Student: Which surface of the target, I-Kappa-B like protein N1, does this nanobody cover?

Target: MEFSVRTIINNKVYINGENLLHAMCRHGNSLALSIIAQSINKNYQYLLNEYNREGRKCIHIAAVMHKGQVATELIIILLNFGADVNGRVLCTGDTVLHIAVYLKDYYLAEWLCRRSGININARNICRTHTISNSTEEKR

Starting nanobody: QVQLQESGGGLVQAGGSLRLSCAASGSTFGIDLMGWYRQAPGKQRELVAVIFNERTGYADSVKGRFTISRDNAKNTVYLQMDSLRPEDTAVYYCNALDFSEGLTEYWGQGTQVTVSS

Here is the predicted structure of the unmutated complex.
């Protein structure tokens, strides 16, 4: 069990600098993600915090690639494995809540607002740099 | 590349059993996760069961009735379907994920399962 997962993690470079958890979130198979998360030990929780080449953690991929209940199913599995619901995209500072709002995924946004520890007041870098330009940065 | 061939489908009465097989052939090194999906007429394809090494997972609708297993020496996955119901009627597809060169997904051609009441 751990042998196969460890081999995949240690020996493979996925497209766009993605690790196993990025790839599984992109694929969107929540049952498979759940089994993989249960199969890897807690020493592999660092995968939750690695960035792909776009500066995204696996939790961000779940919100970008999927909507509604599919996204929430993936995200709850990641949260139970130890993901930070307030984790930020490297270059922009976006949380999954920013992503849900930008993509107009209001089911996901409402669900995220009910998560323990959610920071609904988080500011991303683009909003800080663009406060004086109000036309494209308003919600 | 990888070819998946399903077999074992057919017509069965409610309460009966079938065993599906999916043989993987070709460049099968790196196949880590295999599973079964099904698609009933007019519905979207849905995940039924998945196996990763020795761990298994099932859709709620089949839990307790279906069993997935794998013979790694033969690169074959099985789906034992017991206590079949008319709502299990669908085309069943084998699926495999190959992690050896990035994430690559393979599908079989499907096998029909029909459960009559």

Tutor: A largely hydrophobic helical patch, including Ile8, Leu20, Met24, Leu31, Ile35 and Ile36, with polar residues alongside. All structures and binding outcomes here are computed, not measured. Mutations are in the nanobody, numbered sequentially, and each variant is compared with the best design so far, the reference.

Student: Is the variant with E54S and G57R, both in CDR2, a stronger or weaker binder?

Tutor: Weaker, by prediction. Glu54 grazes target Met1, and Gly57 grazes target Leu31 and Ile35. The variant has no reliable pose to explain the loss.

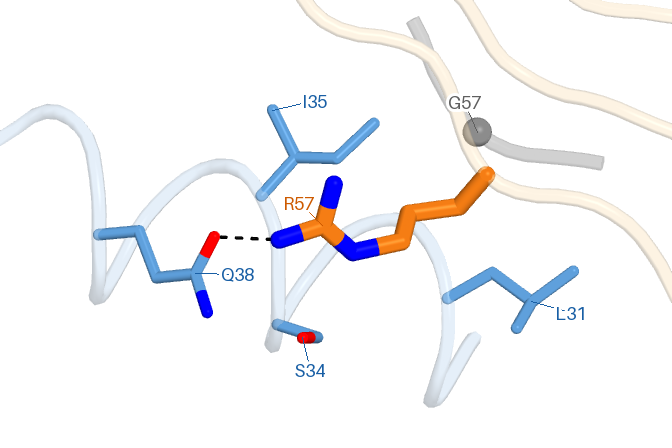
G57R near target Leu31, Ser34, Ile35 and Gln38, with the old side chain gray, the new orange and the target blue. Each close-up shows one of several predicted models, with close polar atoms joined by dashes; the discussion ignores those that don't recur across predictions.

Student: Is binding preserved with Y58L and E105D?

Tutor: Preserved and improved, in the model. Position 58 still only brushes target Leu31. In CDR3, the shorter Asp105 keeps the hydrogen bond to target His27 and now packs against it, while binder Leu33 and Leu103 gain packing. Either mutation could be responsible; both enter the reference.

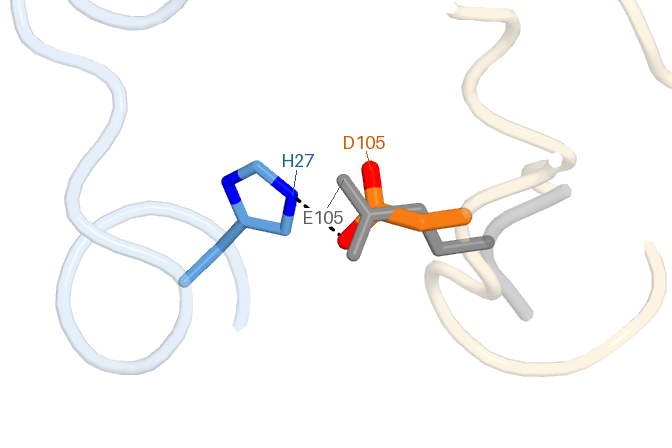
E105D beside target His27.

Student: Do E54S and G57R damage binding on this background?

Tutor: No, predicted binding improves. Position 54 makes no steady contact, but Arg57 lies against target Leu31 and Ile35 and hydrogen-bonds to Ser34 and Gln38. Its long stalk and polar tip plausibly suit this mixed surface, though the benefit appears to depend on background. Both are kept.

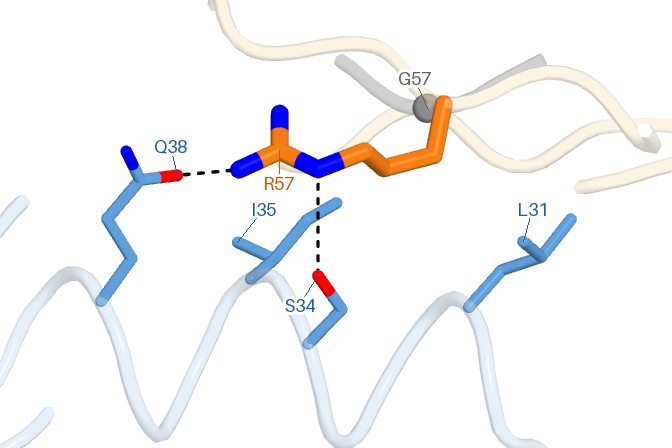
G57R with target Leu31, Ser34, Ile35 and Gln38.

Student: Do R55D and F99Y make the association less stable?

Tutor: Yes, far less in the prediction, with no dependable pose. Arg55 in CDR2 hydrogen-bonds to target Ser39, and Phe99 in CDR3 rests on target Ile8, Leu20 and Met24. Shortening and reversing the former's charge, or adding a hydroxyl among hydrocarbons, could each be costly.

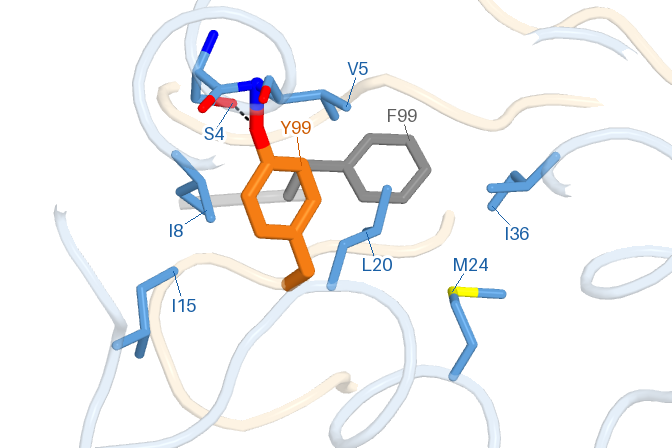
F99Y amid target Ile8, Leu20, Met24 and Ile36.

Student: Would L58Y with T104Y bind any differently?

Tutor: Yes, much more weakly, the model says. Position 58 still grazes target Leu31, and neither residue at 104 in CDR3 holds a target contact, so the contacts leave this unexplained.

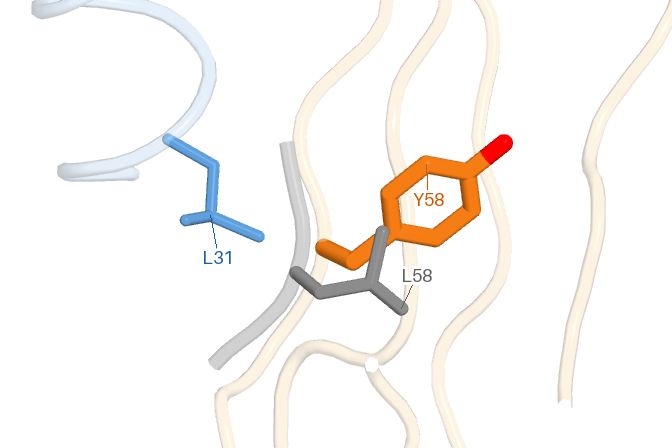
L58Y near target Leu31.

Student: Is L58Y with F99M stronger or weaker?

Tutor: Neither; predicted binding is equivalent, so the reference stands. Met99 keeps target Ile8 and exchanges Leu20 and Met24 for Ile36, suggesting another hydrophobic side chain can serve. Tyr58 again only skims the target; its tolerance here casts suspicion on T104Y.

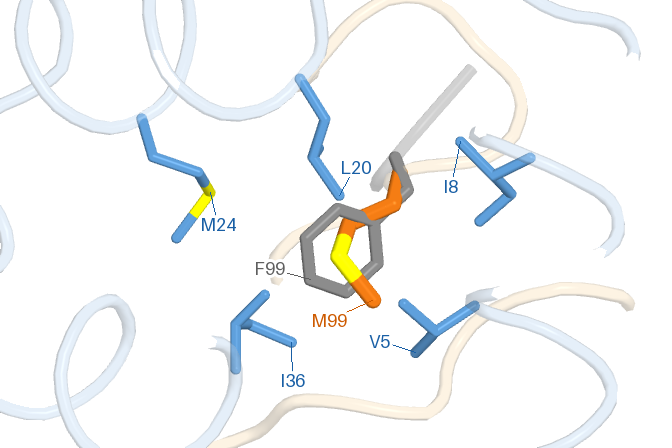
F99M among target Ile8, Leu20, Met24 and Ile36.

Student: Does binding survive F52T and L58M?

Tutor: No, predicted binding falls sharply, and no pose is trustworthy. Phe52 in CDR2 covers target Met1, Val5, Ile35 and Ile36, whereas Leu58 is marginal. Small, polar threonine is the likelier culprit.

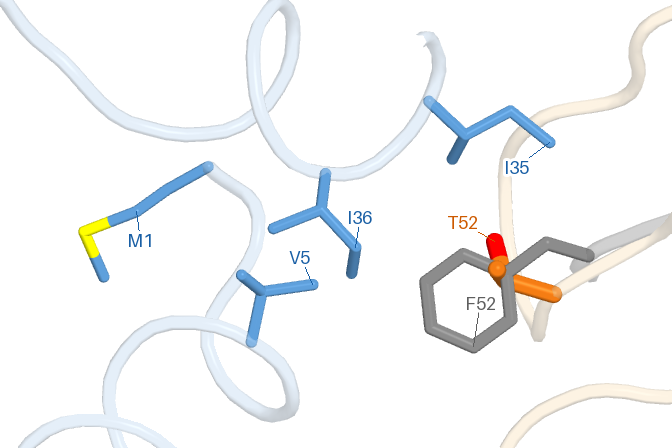
F52T by target Met1, Val5, Ile35 and Ile36.

Student: Do F52L and R57Q harm binding?

Tutor: No, modelled binding holds steady. Leu52 retains only target Ile35. Gln57 loses arginine's hydrogen bonds but packs on target Leu31, Ser34 and Ile35, so those bonds seem dispensable. Neither mutation is kept.

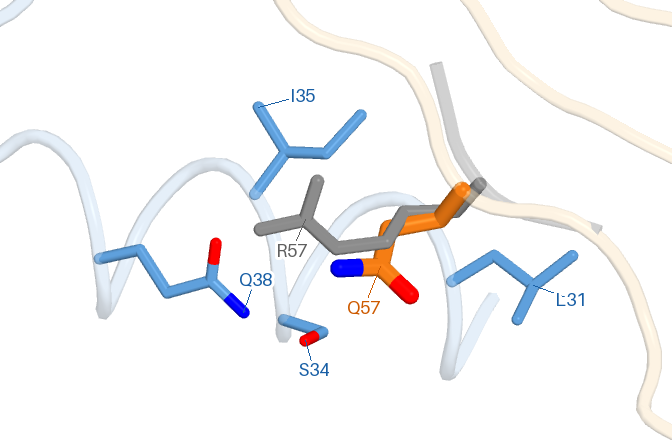
R57Q against target Leu31, Ser34, Ile35 and Gln38.

Student: Do L33P and G102S destabilize the complex?

Tutor: Yes, greatly, by prediction, leaving no credible pose. Leu33 in CDR1 sits against target Ala32, and Gly102 in CDR3 brushes target Tyr14. Introducing proline or replacing glycine restricts the backbone, so either might distort its loop.

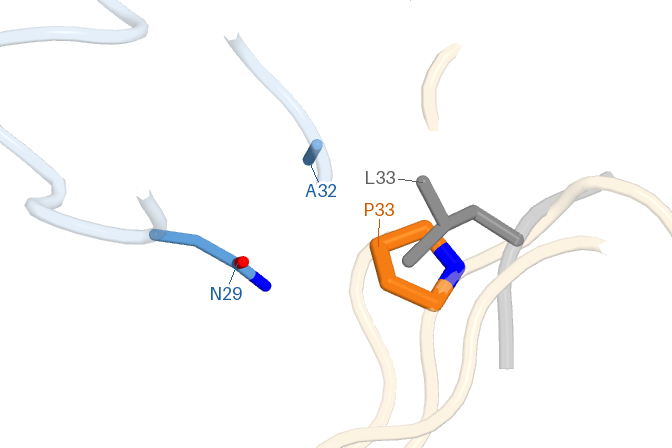
L33P near target Asn29 and Ala32.

Student: Would F99Q and L103I change binding?

Tutor: Yes, it is predicted to be far weaker, without a reliable pose. Glutamine puts a polar amide at Phe99's hydrophobic site. Isoleucine branches nearer the backbone than Leu103, which may disturb the fit against target Ala23 and Met24.

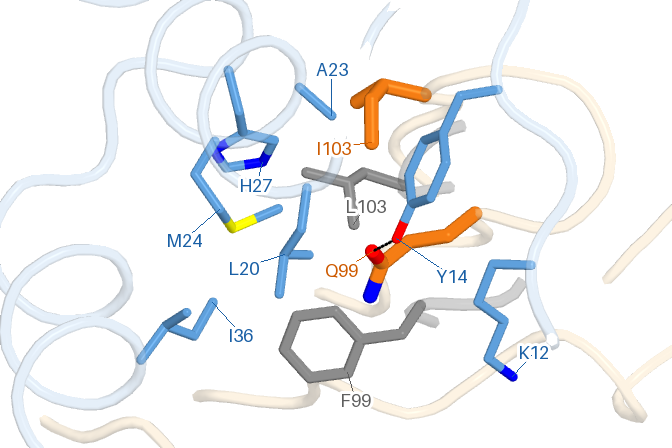
F99Q and L103I with target Leu20, Ala23, Met24 and His27.

Student: Stronger or weaker with D32Y and F52V?

Tutor: Weaker, as modelled. In CDR1, Asp32 only skims target Ser4, while Tyr32 reaches target Phe3 and Ile8. But Val52 holds only target Ile35, and Asp105 loses its packing on His27. Leucine was tolerated with that same lone contact, so lost coverage alone cannot explain this.

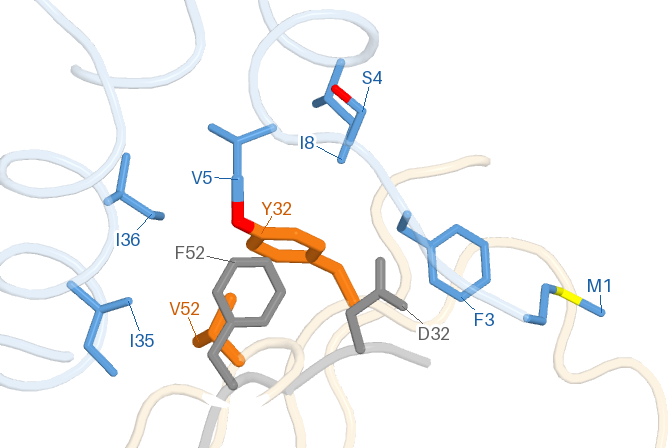
F52V and D32Y with target Phe3, Ile8, Ile35 and Ile36.

Student: Is binding maintained with D32L and N53G?

Tutor: Maintained and improved, by prediction, and both join the reference. The contacts don't show why: neither new residue touches the target steadily, position 53 gives up target Met1, and Phe52 loses target Val5. Removing a charge near hydrophobic surface or freeing CDR2 might help.

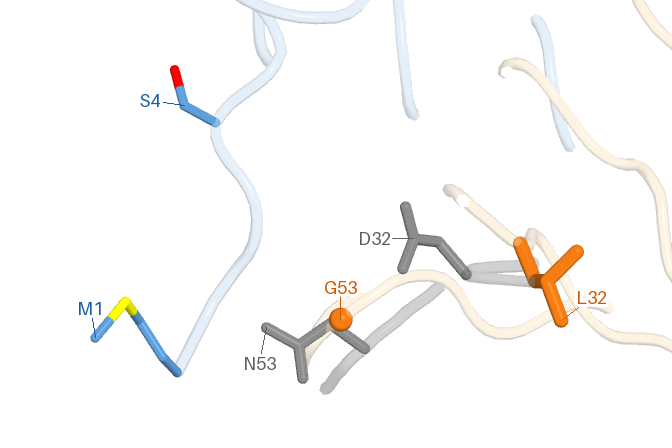
N53G and D32L near target Met1 and Ser4.

Student: Do I31R and V50A damage binding?

Tutor: Yes, predicted binding suffers badly. In CDR1, Arg31 loses Ile31's packing on target Phe3; in CDR2, Ala50 keeps target Leu31 but loses Ile35. The pose shifts, breaking framework Tyr37's hydrogen bond to target Asn29. Target Glu73 now pairs with Arg57 but also approaches the binder's like-charged Asp60. Lost hydrophobic contact is a plausible cause.

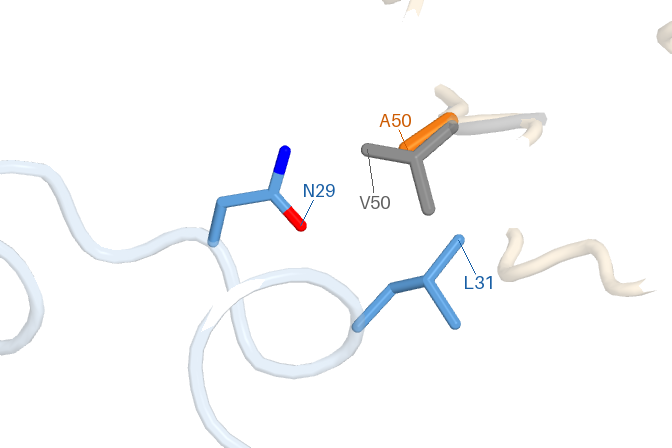
V50A near target Asn29 and Leu31, with the old binder laid onto the new pose.

Student: Do F52L and T56I make the association less stable?

Tutor: No, computed stability is about the same, and the reference stays. Leu52 keeps target Ile35 and trades Ile8 and Ile36 for Phe3, while position 56 still grazes Ile35. An aromatic ring seems optional at 52.

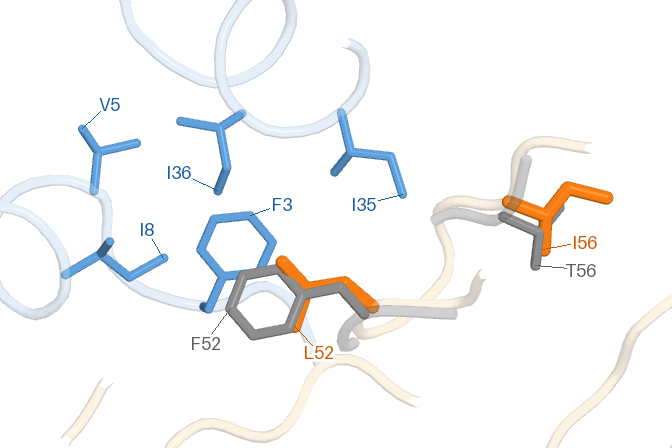
F52L and T56I with target Phe3, Ile8, Ile35 and Ile36.

Student: Would F99S with L103I bind differently?

Tutor: Yes, far more weakly in the model, and the pose moves. Ser99 merely brushes target Ile8 and Tyr14, giving up phenylalanine's packing and backbone hydrogen bond to target Asn11. Ile103 keeps target Ala23 and Met24 and adds His27, which points toward position 99 without isolating it.

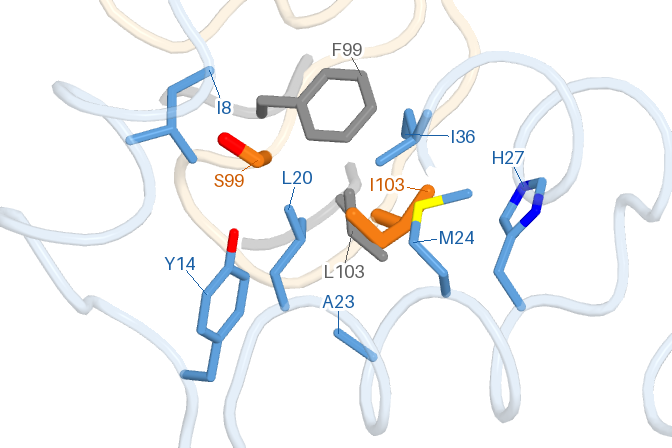
F99S and L103I with target Ile8, Leu20, Ala23, Met24 and His27.

Student: Is E101Q with L103W stronger or weaker?

Tutor: Much weaker, by prediction. Gln101 loses a faint contact with target Val13. Trp103 packs on target Val13, Leu20 and Ala23 and hydrogen-bonds to Glu18's backbone, but the pose shifts and Phe99 loses Leu20 and Met24. The bulky ring may be displacing its neighbor.

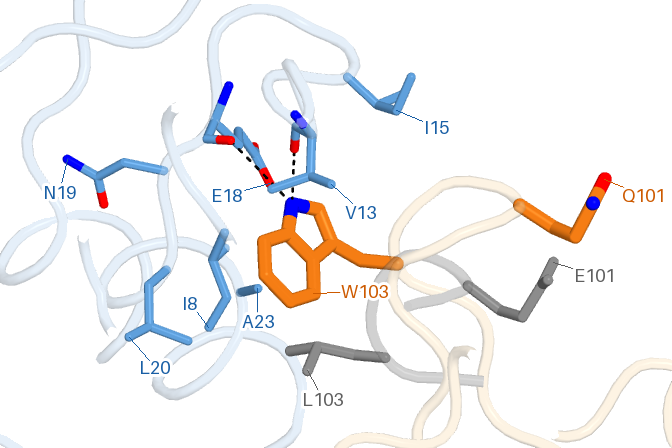
L103W and E101Q with target Val13, Glu18, Leu20 and Ala23.

Student: Which design is best overall?

Tutor: The one carrying D32L, N53G, E54S, G57R, Y58L and E105D. Its predicted binding is far better than the start's, with moderate confidence in the interface.

Final nanobody: QVQLQESGGGLVQAGGSLRLSCAASGSTFGILLMGWYRQAPGKQRELVAVIFGSRTRLADSVKGRFTISRDNAKNTVYLQMDSLRPEDTAVYYCNALDFSEGLTDYWGQGTQVTVSS

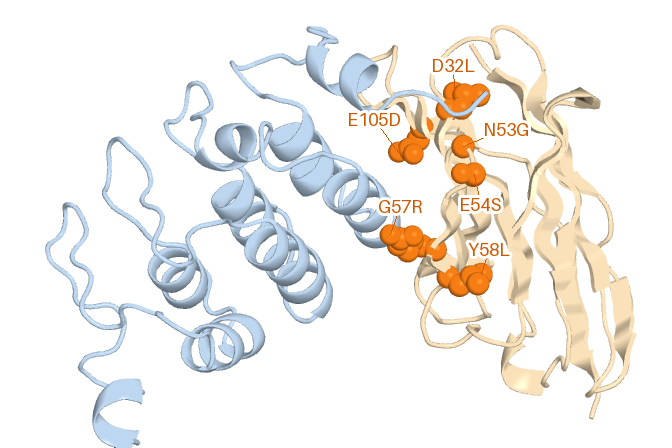
The final complex, target pale blue and binder pale orange, with changed side chains as orange spheres.

Student: What does this target want from a binder?

Tutor: The predictions favor a hydrophobic center: phenylalanine or methionine at 99 and phenylalanine or leucine at 52, facing the target patch around Ile8, Ile35 and Ile36. Binder Ile31, Leu33, Val50 and Leu103 extend that packing.

At the edges, they favor a long polar residue at 57 over target Leu31 and Ile35, Asp105 against target His27, Tyr37 bonding to target Asn29, and Arg55 reaching target Glu2 and Ser39.

They disfavor polar residues at 99, small ones at 50 or 52, aspartate at 55, arginine at 31, proline at 33 and bulky aromatics at 103 or 104. Because every mutation comes paired with another, these individual preferences remain inferences.